Biochemist: The target is a DUF7888 domain-containing protein from Bipolaris, possibly just one domain of it: MRFSIVFLAGTAALTNAAAVPHPPQGSNAVAILFPINNWNSARETFTQSTVDAMWARNPDRNRWVAAVCYNMKWDVANRGGISDVASVKLSMGALNTDYDCFYIGRHNSLWTRGDGGYINLAVVSDNRFCSFDGRTSDLDCR

The starting antibody Fv, numbered sequentially along each chain, is: VH: EVQLQESGPSLVKPSQTLSLTCSVTGDSSNVPYWNWIRKFPGNKLEYMGYIHKNGWTDYSPSLKSRISITRDTSKNQHYLQLNSVTSEDTATYYCASPQRGLLSAFSYWGQGTTLTVSS VL: DIVMTQSHKFMSTSVGHRVSITCKASQDIGDYVAWYQQKPGQSPKLLIYWASERYTGVPDRFTGSGSGTDFTLTISNVQSEDLADYFCQQSYSYPRTFGGGTKLEIK

Here is the predicted structure of the unmutated complex.
Amino acid sequence: MRFSIVFLAGTAALTNAAAVPHPPQGSNAVAILFPINNWNSARETFTQSTVDAMWARNPDRNRWVAAVCYNMKWDVANRGGISDVASVKLSMGALNTDYDCFYIGRHNSLWTRGDGGYINLAVVSDNRFCSFDGRTSDLDCR
Amino acid sequence: EVQLQESGPSLVKPSQTLSLTCSVTGDSSNVPYWNWIRKFPGNKLEYMGYIHKNGWTDYSPSLKSRISITRDTSKNQHYLQLNSVTSEDTATYYCASPQRGLLSAFSYWGQGTTLTVSS
Amino acid sequence: DIVMTQSHKFMSTSVGHRVSITCKASQDIGDYVAWYQQKPGQSPKLLIYWASERYTGVPDRFTGSGSGTDFTLTISNVQSEDLADYFCQQSYSYPRTFGGGTKLEIK
Repeated sequence: MRFSIVFLAGTAALTNAAAVPHPPQGSNAVAILFPINNWNSARETFTQSTVDAMWARNPDRNRWVAAVCYNMKWDVANRGGISDVASVKLSMGALNTDYDCFYIGRHNSLWTRGDGGYINLAVVSDNRFCSFDGRTSDLDCR
Repeated sequence: EVQLQESGPSLVKPSQTLSLTCSVTGDSSNVPYWNWIRKFPGNKLEYMGYIHKNGWTDYSPSLKSRISITRDTSKNQHYLQLNSVTSEDTATYYCASPQRGLLSAFSYWGQGTTLTVSS
Repeated sequence: DIVMTQSHKFMSTSVGHRVSITCKASQDIGDYVAWYQQKPGQSPKLLIYWASERYTGVPDRFTGSGSGTDFTLTISNVQSEDLADYFCQQSYSYPRTFGGGTKLEIK
């Protein structure tokens, strides 16, 4: 299954977010300005906003029980049980990183490197099916 | 490092239930899947199924009606039961597990236990 | 189930030579292939994961390649201790499935 990441940015704080979708046509969005004064804030805002948008637009909440964005090496127990992976580059000047964003289905597990800060990893999941281990930053879905 | 060791009988009669134990030692707290795999006399490997650290199971479709995998987390053991065995179930049985950072391969294997189904 | 096919059940070589063991998947599995070595009297040992990544402690002479449906384990500078069965395994989906194995003999 393919999906598009829709990330609505109405402020300078999100100008470095790169996504496939275009801004709304004809929008008179109010600019909310706050300084982007470090790379950490840009990455934390990107990961959390992106998985929240993915979860809100989840095409099948019975099939896709979690949404993930992660910029480090990862593995899953069942590769056929995740959505297509959207690869998104976030840039701030010379600094950049690539996030993989995808949905995870039931009966699967996600391994991460254990760096669970929102700089690297954001997860939204259905807690009826999934448990997130705060110590390891791994996800297990029944 | 995790170490696995299979134990159980070496001979079972047809129509009986095969029961094997996998004992786990070492740091197993982050091992997510406990698997059973068998090797037939013709050198073919067959994946049998798993029990997840949270208790969920999944079994190979060819065995699903006969297989049960259970665990005792206080003993660091998991168990294979295979009902209604025939001579076609004669094999070397392995328990195997991925490591936390590599779910797509079996990093840890027991030494194997050979079980013969014969009258 | 995804069928993994190793077309050669036996292969023979000499010390110092190069040998390539092939494995074909019945569908596109990306790079989700592992390779195992099983020496006589021993349990399987992981060599390669994700088609080409060498597991910890595996000598550089073992190289994995391929993606999609066609995969190869290459052993350069074969040593006498490389006498073993070699198995591919798909890790794309459950149930996991293995190739039929290739026995490497050293003459």

Structural biologist: All the structures and binding outcomes here are computer predictions, not measurements.

Biochemist: Does heavy-chain L102F compromise recognition of the target?

Structural biologist: Yes, predicted recognition suffers badly. This CDR-H3 leucine only grazes target D75, yet with phenylalanine the antibody cannot be placed reliably. So faint a contact doesn't explain the loss.

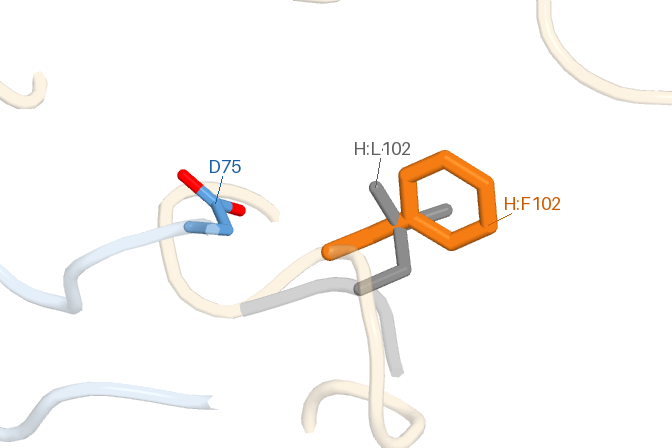
Heavy-chain L102F, with the old side chain in gray, the new one in orange and target D75 in blue. Dashes in these pictures mark polar contacts in a single prediction; the text counts only contacts that most of the models share.

Biochemist: How does heavy-chain N30P look for binding?

Structural biologist: Poor; modelled binding deteriorates sharply. In CDR-H1, N30 hydrogen-bonds to target R135, whereas the mutant has no dependable bound structure. Proline lacks the side-chain amide and restricts the backbone, and either could matter.

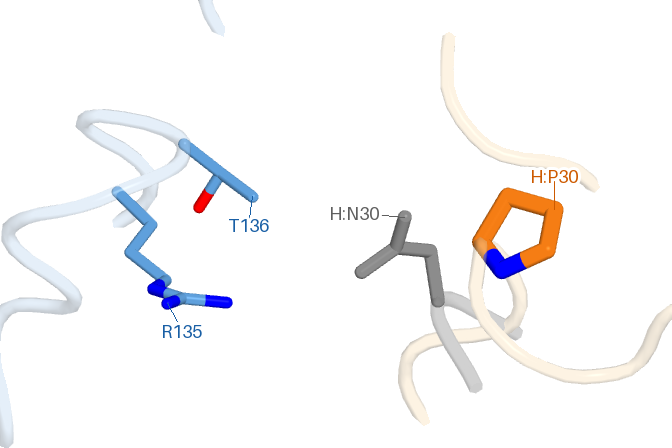
Heavy-chain N30P beside target R135 and T136.

Biochemist: Up, down, or flat: binding after heavy-chain L103R?

Structural biologist: Far down, in the prediction. L103 in CDR-H3 nestles against target D75, V76, A77, S109 and W111, and its backbone hydrogen-bonds to D75. No convincing complex emerges with arginine, whose long, charged side chain probably fits this partly nonpolar site badly.

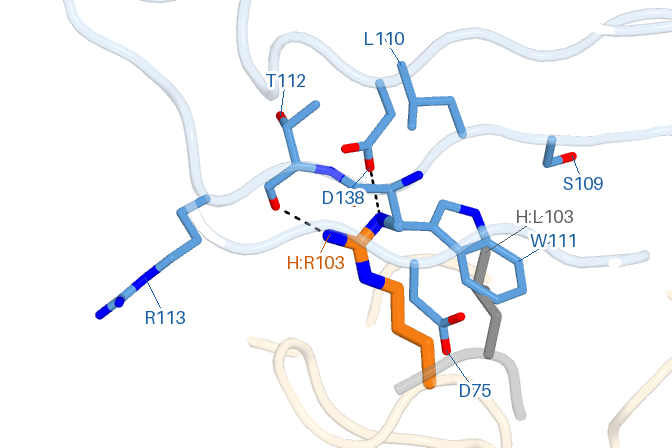
Heavy-chain L103R with target residues including D75, S109 and W111.

Biochemist: Does light-chain Y94M compromise recognition?

Structural biologist: Yes, computed recognition weakens. The CDR-L3 tyrosine rests on target A77, while methionine merely brushes target N78. Light-chain Y32 and W50 gain hydrogen bonds to target D75, but apparently these don't compensate.

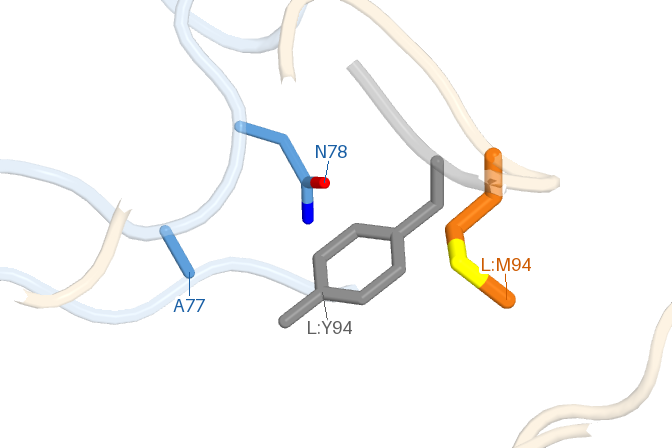
Light-chain Y94M near target A77 and N78.

Biochemist: How does light-chain Y32L look?

Structural biologist: Poor, with a large predicted loss. The CDR-L1 tyrosine lies against target R79, and leucine leaves the binding arrangement uncertain. Aromatic rings pair well with arginine's flat, charged end, which may be what leucine cannot reproduce.

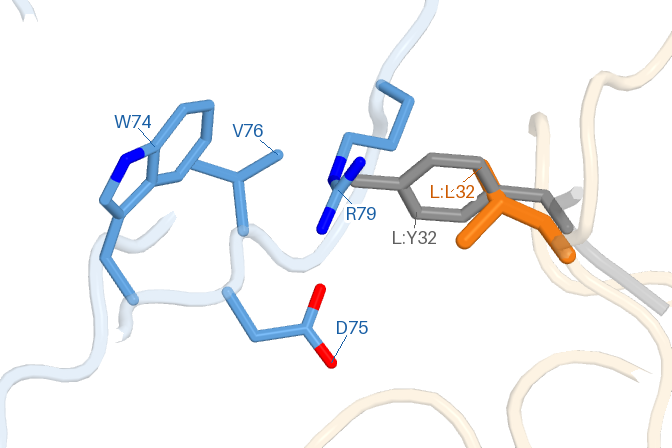
Light-chain Y32L with target W74, D75, V76 and R79.

Biochemist: Is binding up, down, or flat after heavy-chain G101E?

Structural biologist: Up, as modelled. Glycine in CDR-H3 hardly reaches target W111, but glutamate packs against it, plausibly through its methylene groups. Heavy-chain K53 also gains a salt bridge to target D138, and heavy-chain R100 packs against that aspartate while losing a hydrogen bond to the target T112 backbone. The benefit may therefore be partly indirect. This mutant becomes the best design so far.

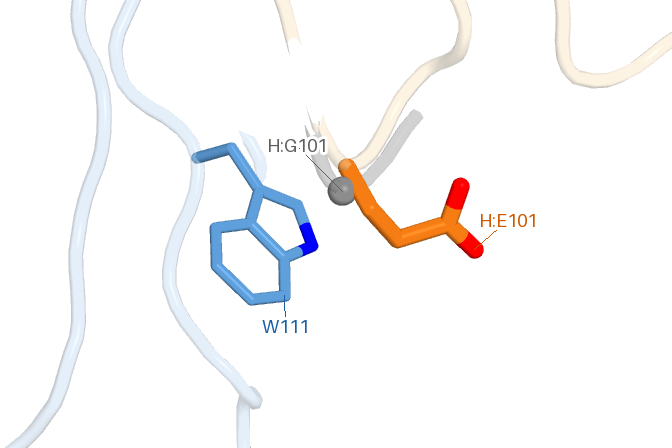
Heavy-chain G101E next to target W111.

Biochemist: On that background, does heavy-chain L103F compromise recognition?

Structural biologist: Yes, severely, by prediction. Leucine contacts target D75, V76, A77, S109, L110 and W111, and phenylalanine yields no trustworthy placement. Since arginine also fails, I infer that this site needs leucine's size and shape, and that hydrophobicity alone isn't enough.

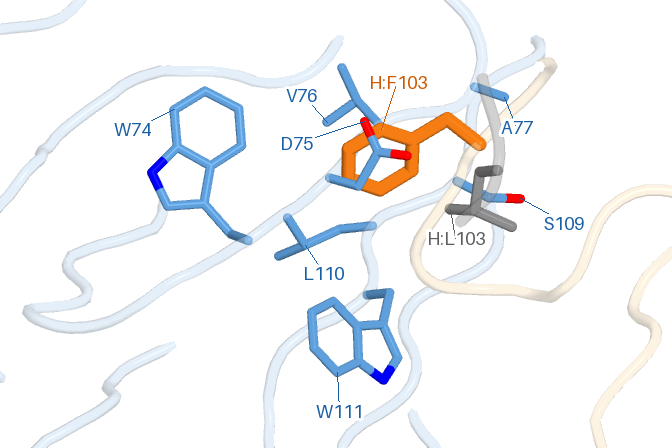
Heavy-chain L103F laid onto the earlier design's pose, among target residues including V76, L110 and W111.

Biochemist: How does heavy-chain V31I look for binding?

Structural biologist: Promising: predicted binding improves. Neither residue at this CDR-H1 position touches the target consistently, so the contacts offer no explanation. The extra carbon might help support the loop. V31I joins G101E in the best design so far.

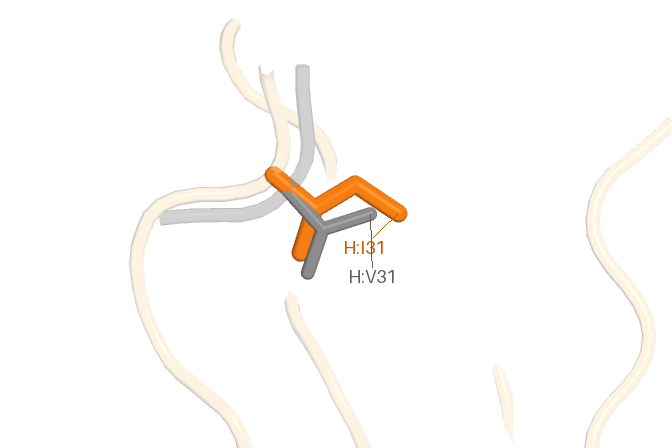
Heavy-chain V31I, with no target residue close enough to draw.

Biochemist: With both in place, is binding up, down, or flat after heavy-chain L102F?

Structural biologist: Steeply down again, in the model. Both side chains just skim target D75, but the neighbours suffer: heavy-chain L103 loses packing against target D75 and L110, and heavy-chain S104 loses its backbone hydrogen bond to D75. Light-chain Y92 gains a backbone bond to target R79, yet the bulkier ring seems to cost more by disturbing CDR-H3.

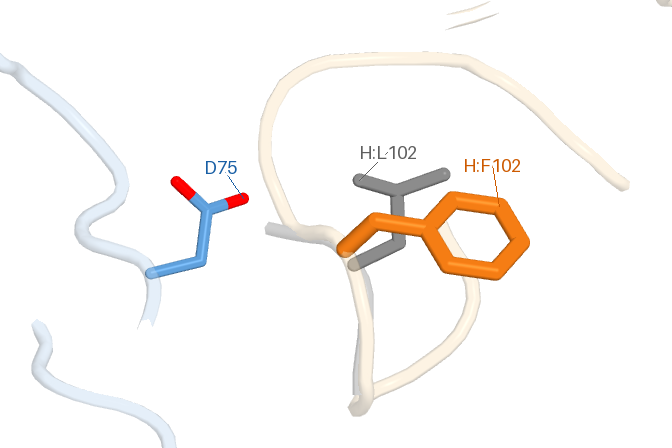
Heavy-chain L102F alongside target D75.

Biochemist: Does light-chain Y32K compromise recognition?

Structural biologist: Yes, recognition is expected to weaken. In the best design so far, Y32 hydrogen-bonds to target D75 and the V76 backbone, and packs against V76 and R79. Lysine keeps the R79 contact and forms a salt bridge with D75, but loses hold of V76. The charge pair seems only a partial substitute for tyrosine's ring and hydroxyl.

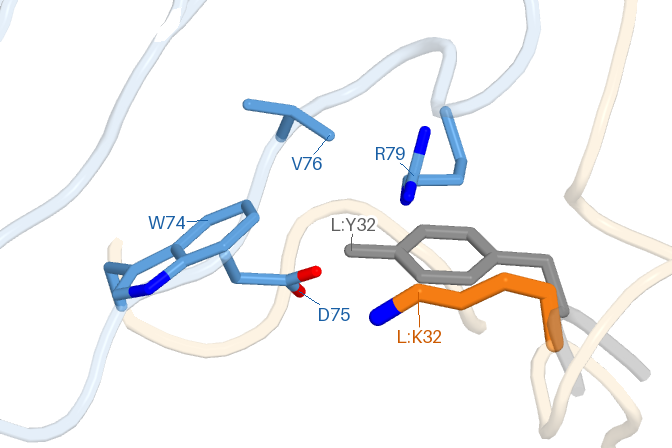
Light-chain Y32K amid target W74, D75, V76 and R79.

Biochemist: How does light-chain G30L look?

Structural biologist: Poor; computed binding drops a long way. This CDR-L1 glycine has no lasting target contact. Leucine reaches target R79, but light-chain Y32 loses its hydrogen bonds to target D75 and V76, along with its V76 packing. The new contact may come at the price of displacing a more valuable one.

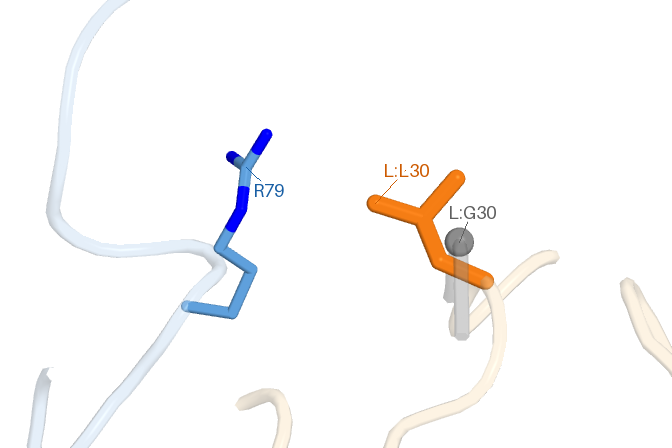
Light-chain G30L beside target R79.

Biochemist: Up, down, or flat: binding after heavy-chain R100K?

Structural biologist: About flat, by prediction. In CDR-H3, lysine reproduces arginine's packing against target W111 and D138 and its salt bridge with D138. Either long, positive side chain appears to serve, and the best design so far keeps arginine.

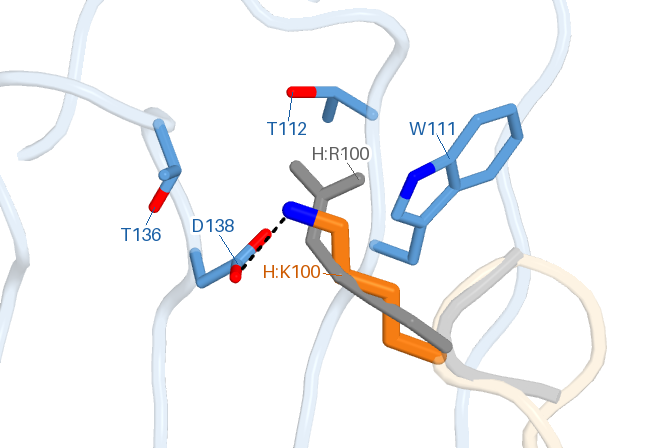
Heavy-chain R100K with target W111, T112, T136 and D138.

Biochemist: Does light-chain Y94L compromise recognition?

Structural biologist: No, modelled recognition is essentially unaffected. By now the tyrosine only grazes target N78, and leucine lightly brushes target N78 and H107. The earlier methionine replaces a tyrosine still resting on target A77, so there may be less to lose here. Tyrosine stays.

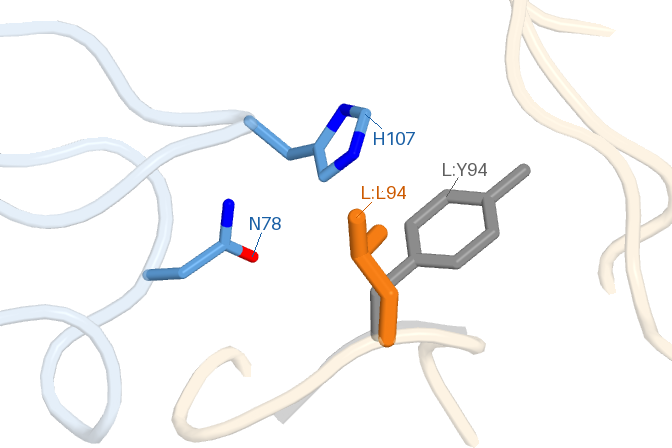
Light-chain Y94L near target N78 and H107.

Biochemist: How does heavy-chain S104Y look for binding?

Structural biologist: Poor; predicted binding deteriorates greatly. This CDR-H3 serine hydrogen-bonds to target D75 through both backbone and side chain, and the mutant finds no reliable bound position. Tyrosine has a hydroxyl too, but on a bulky ring that probably cannot match serine's close approach.

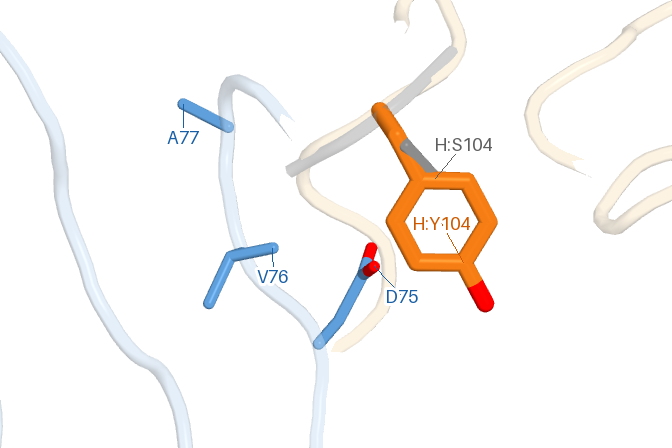
Heavy-chain S104Y overlaid on the earlier design's pose, with target D75, V76 and A77.

Biochemist: Is binding up, down, or flat after light-chain Y32E?

Structural biologist: Far down, as computed. Glutamate still lies against target R79 but loses the hydrogen bonds to target D75 and V76, perhaps repelled by the aspartate. Heavy-chain Y33 also lets go of target A77 and S109, while CDR-H2 picks up contacts with target F129, S131 and D133, suggesting that the whole antibody shifts.

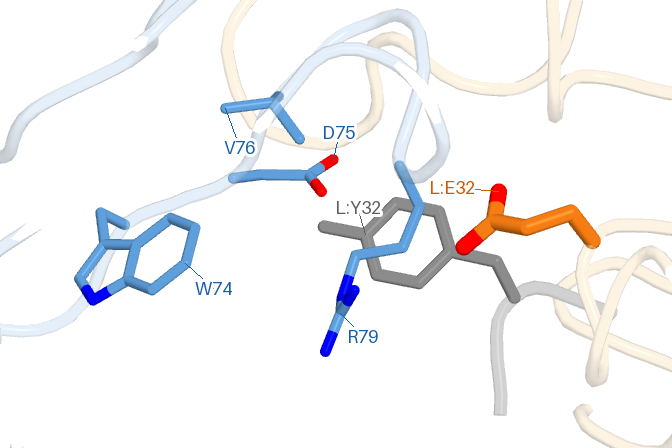
Light-chain Y32E with target W74, D75, V76 and R79.

Biochemist: Does heavy-chain R100S compromise recognition?

Structural biologist: Yes, the predicted damage is large. Arginine packs against target W111 and pairs with target D138, whereas serine gives no credible complex. Given that lysine is tolerated, serine probably lacks the necessary reach, charge or both.

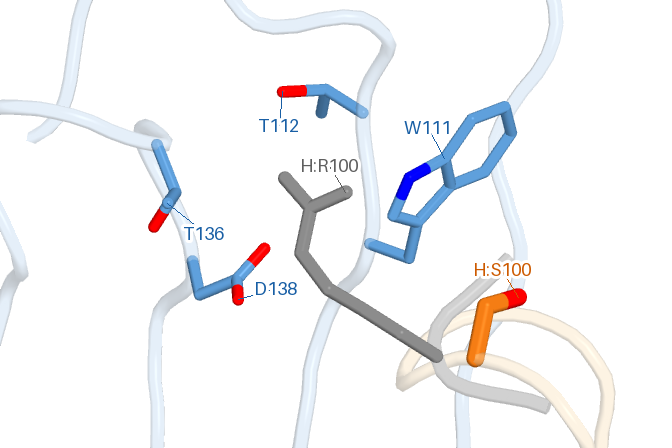
Heavy-chain R100S placed on the earlier design's pose, with target W111, T112, T136 and D138.

Biochemist: Which design comes out best overall?

Structural biologist: The one carrying heavy-chain V31I+G101E. Its interface is modelled with confidence, and its predicted binding is far better than the starting antibody's: VH: EVQLQESGPSLVKPSQTLSLTCSVTGDSSNIPYWNWIRKFPGNKLEYMGYIHKNGWTDYSPSLKSRISITRDTSKNQHYLQLNSVTSEDTATYYCASPQRELLSAFSYWGQGTTLTVSS VL: DIVMTQSHKFMSTSVGHRVSITCKASQDIGDYVAWYQQKPGQSPKLLIYWASERYTGVPDRFTGSGSGTDFTLTISNVQSEDLADYFCQQSYSYPRTFGGGTKLEIK

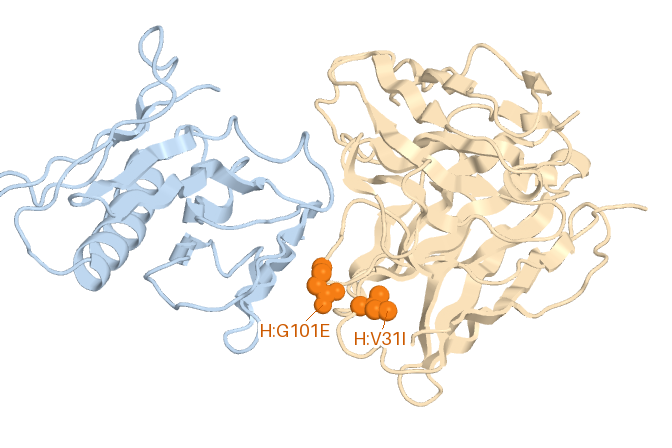
The whole final complex, with the target pale blue, the antibody pale orange and the heavy-chain V31I+G101E side chains as orange spheres.

Biochemist: So what does this target want from a binder?

Structural biologist: The predictions favor a closely fitted CDR-H3. On the heavy chain, that means a long, positive residue at 100 for target D138 and W111, leucine at 103 between target D75 to A77 and S109 to W111, and a small hydrogen-bonding serine at 104 for target D75. They also prefer heavy-chain E101 to glycine beside target W111, and heavy-chain I31 to valine, despite its lack of steady contact.

On the light chain, they favor tyrosine at 32, which engages target D75, V76 and R79 together; leucine, lysine and glutamate all fall short. The final model also sets light-chain W50 against target W74 and D75, CDR-L3 along target A77, R79 and G80, heavy-chain Y33 on target A77 and S109, and heavy-chain H52, K53 and W56 around target D140, though the residues making those contacts are never varied.

The predictions argue against extra bulk at heavy-chain 102 to 104 or light-chain 30, and against proline at heavy-chain 30. Even a position that scarcely touches the target can be costly to change if its neighbours lose their contacts.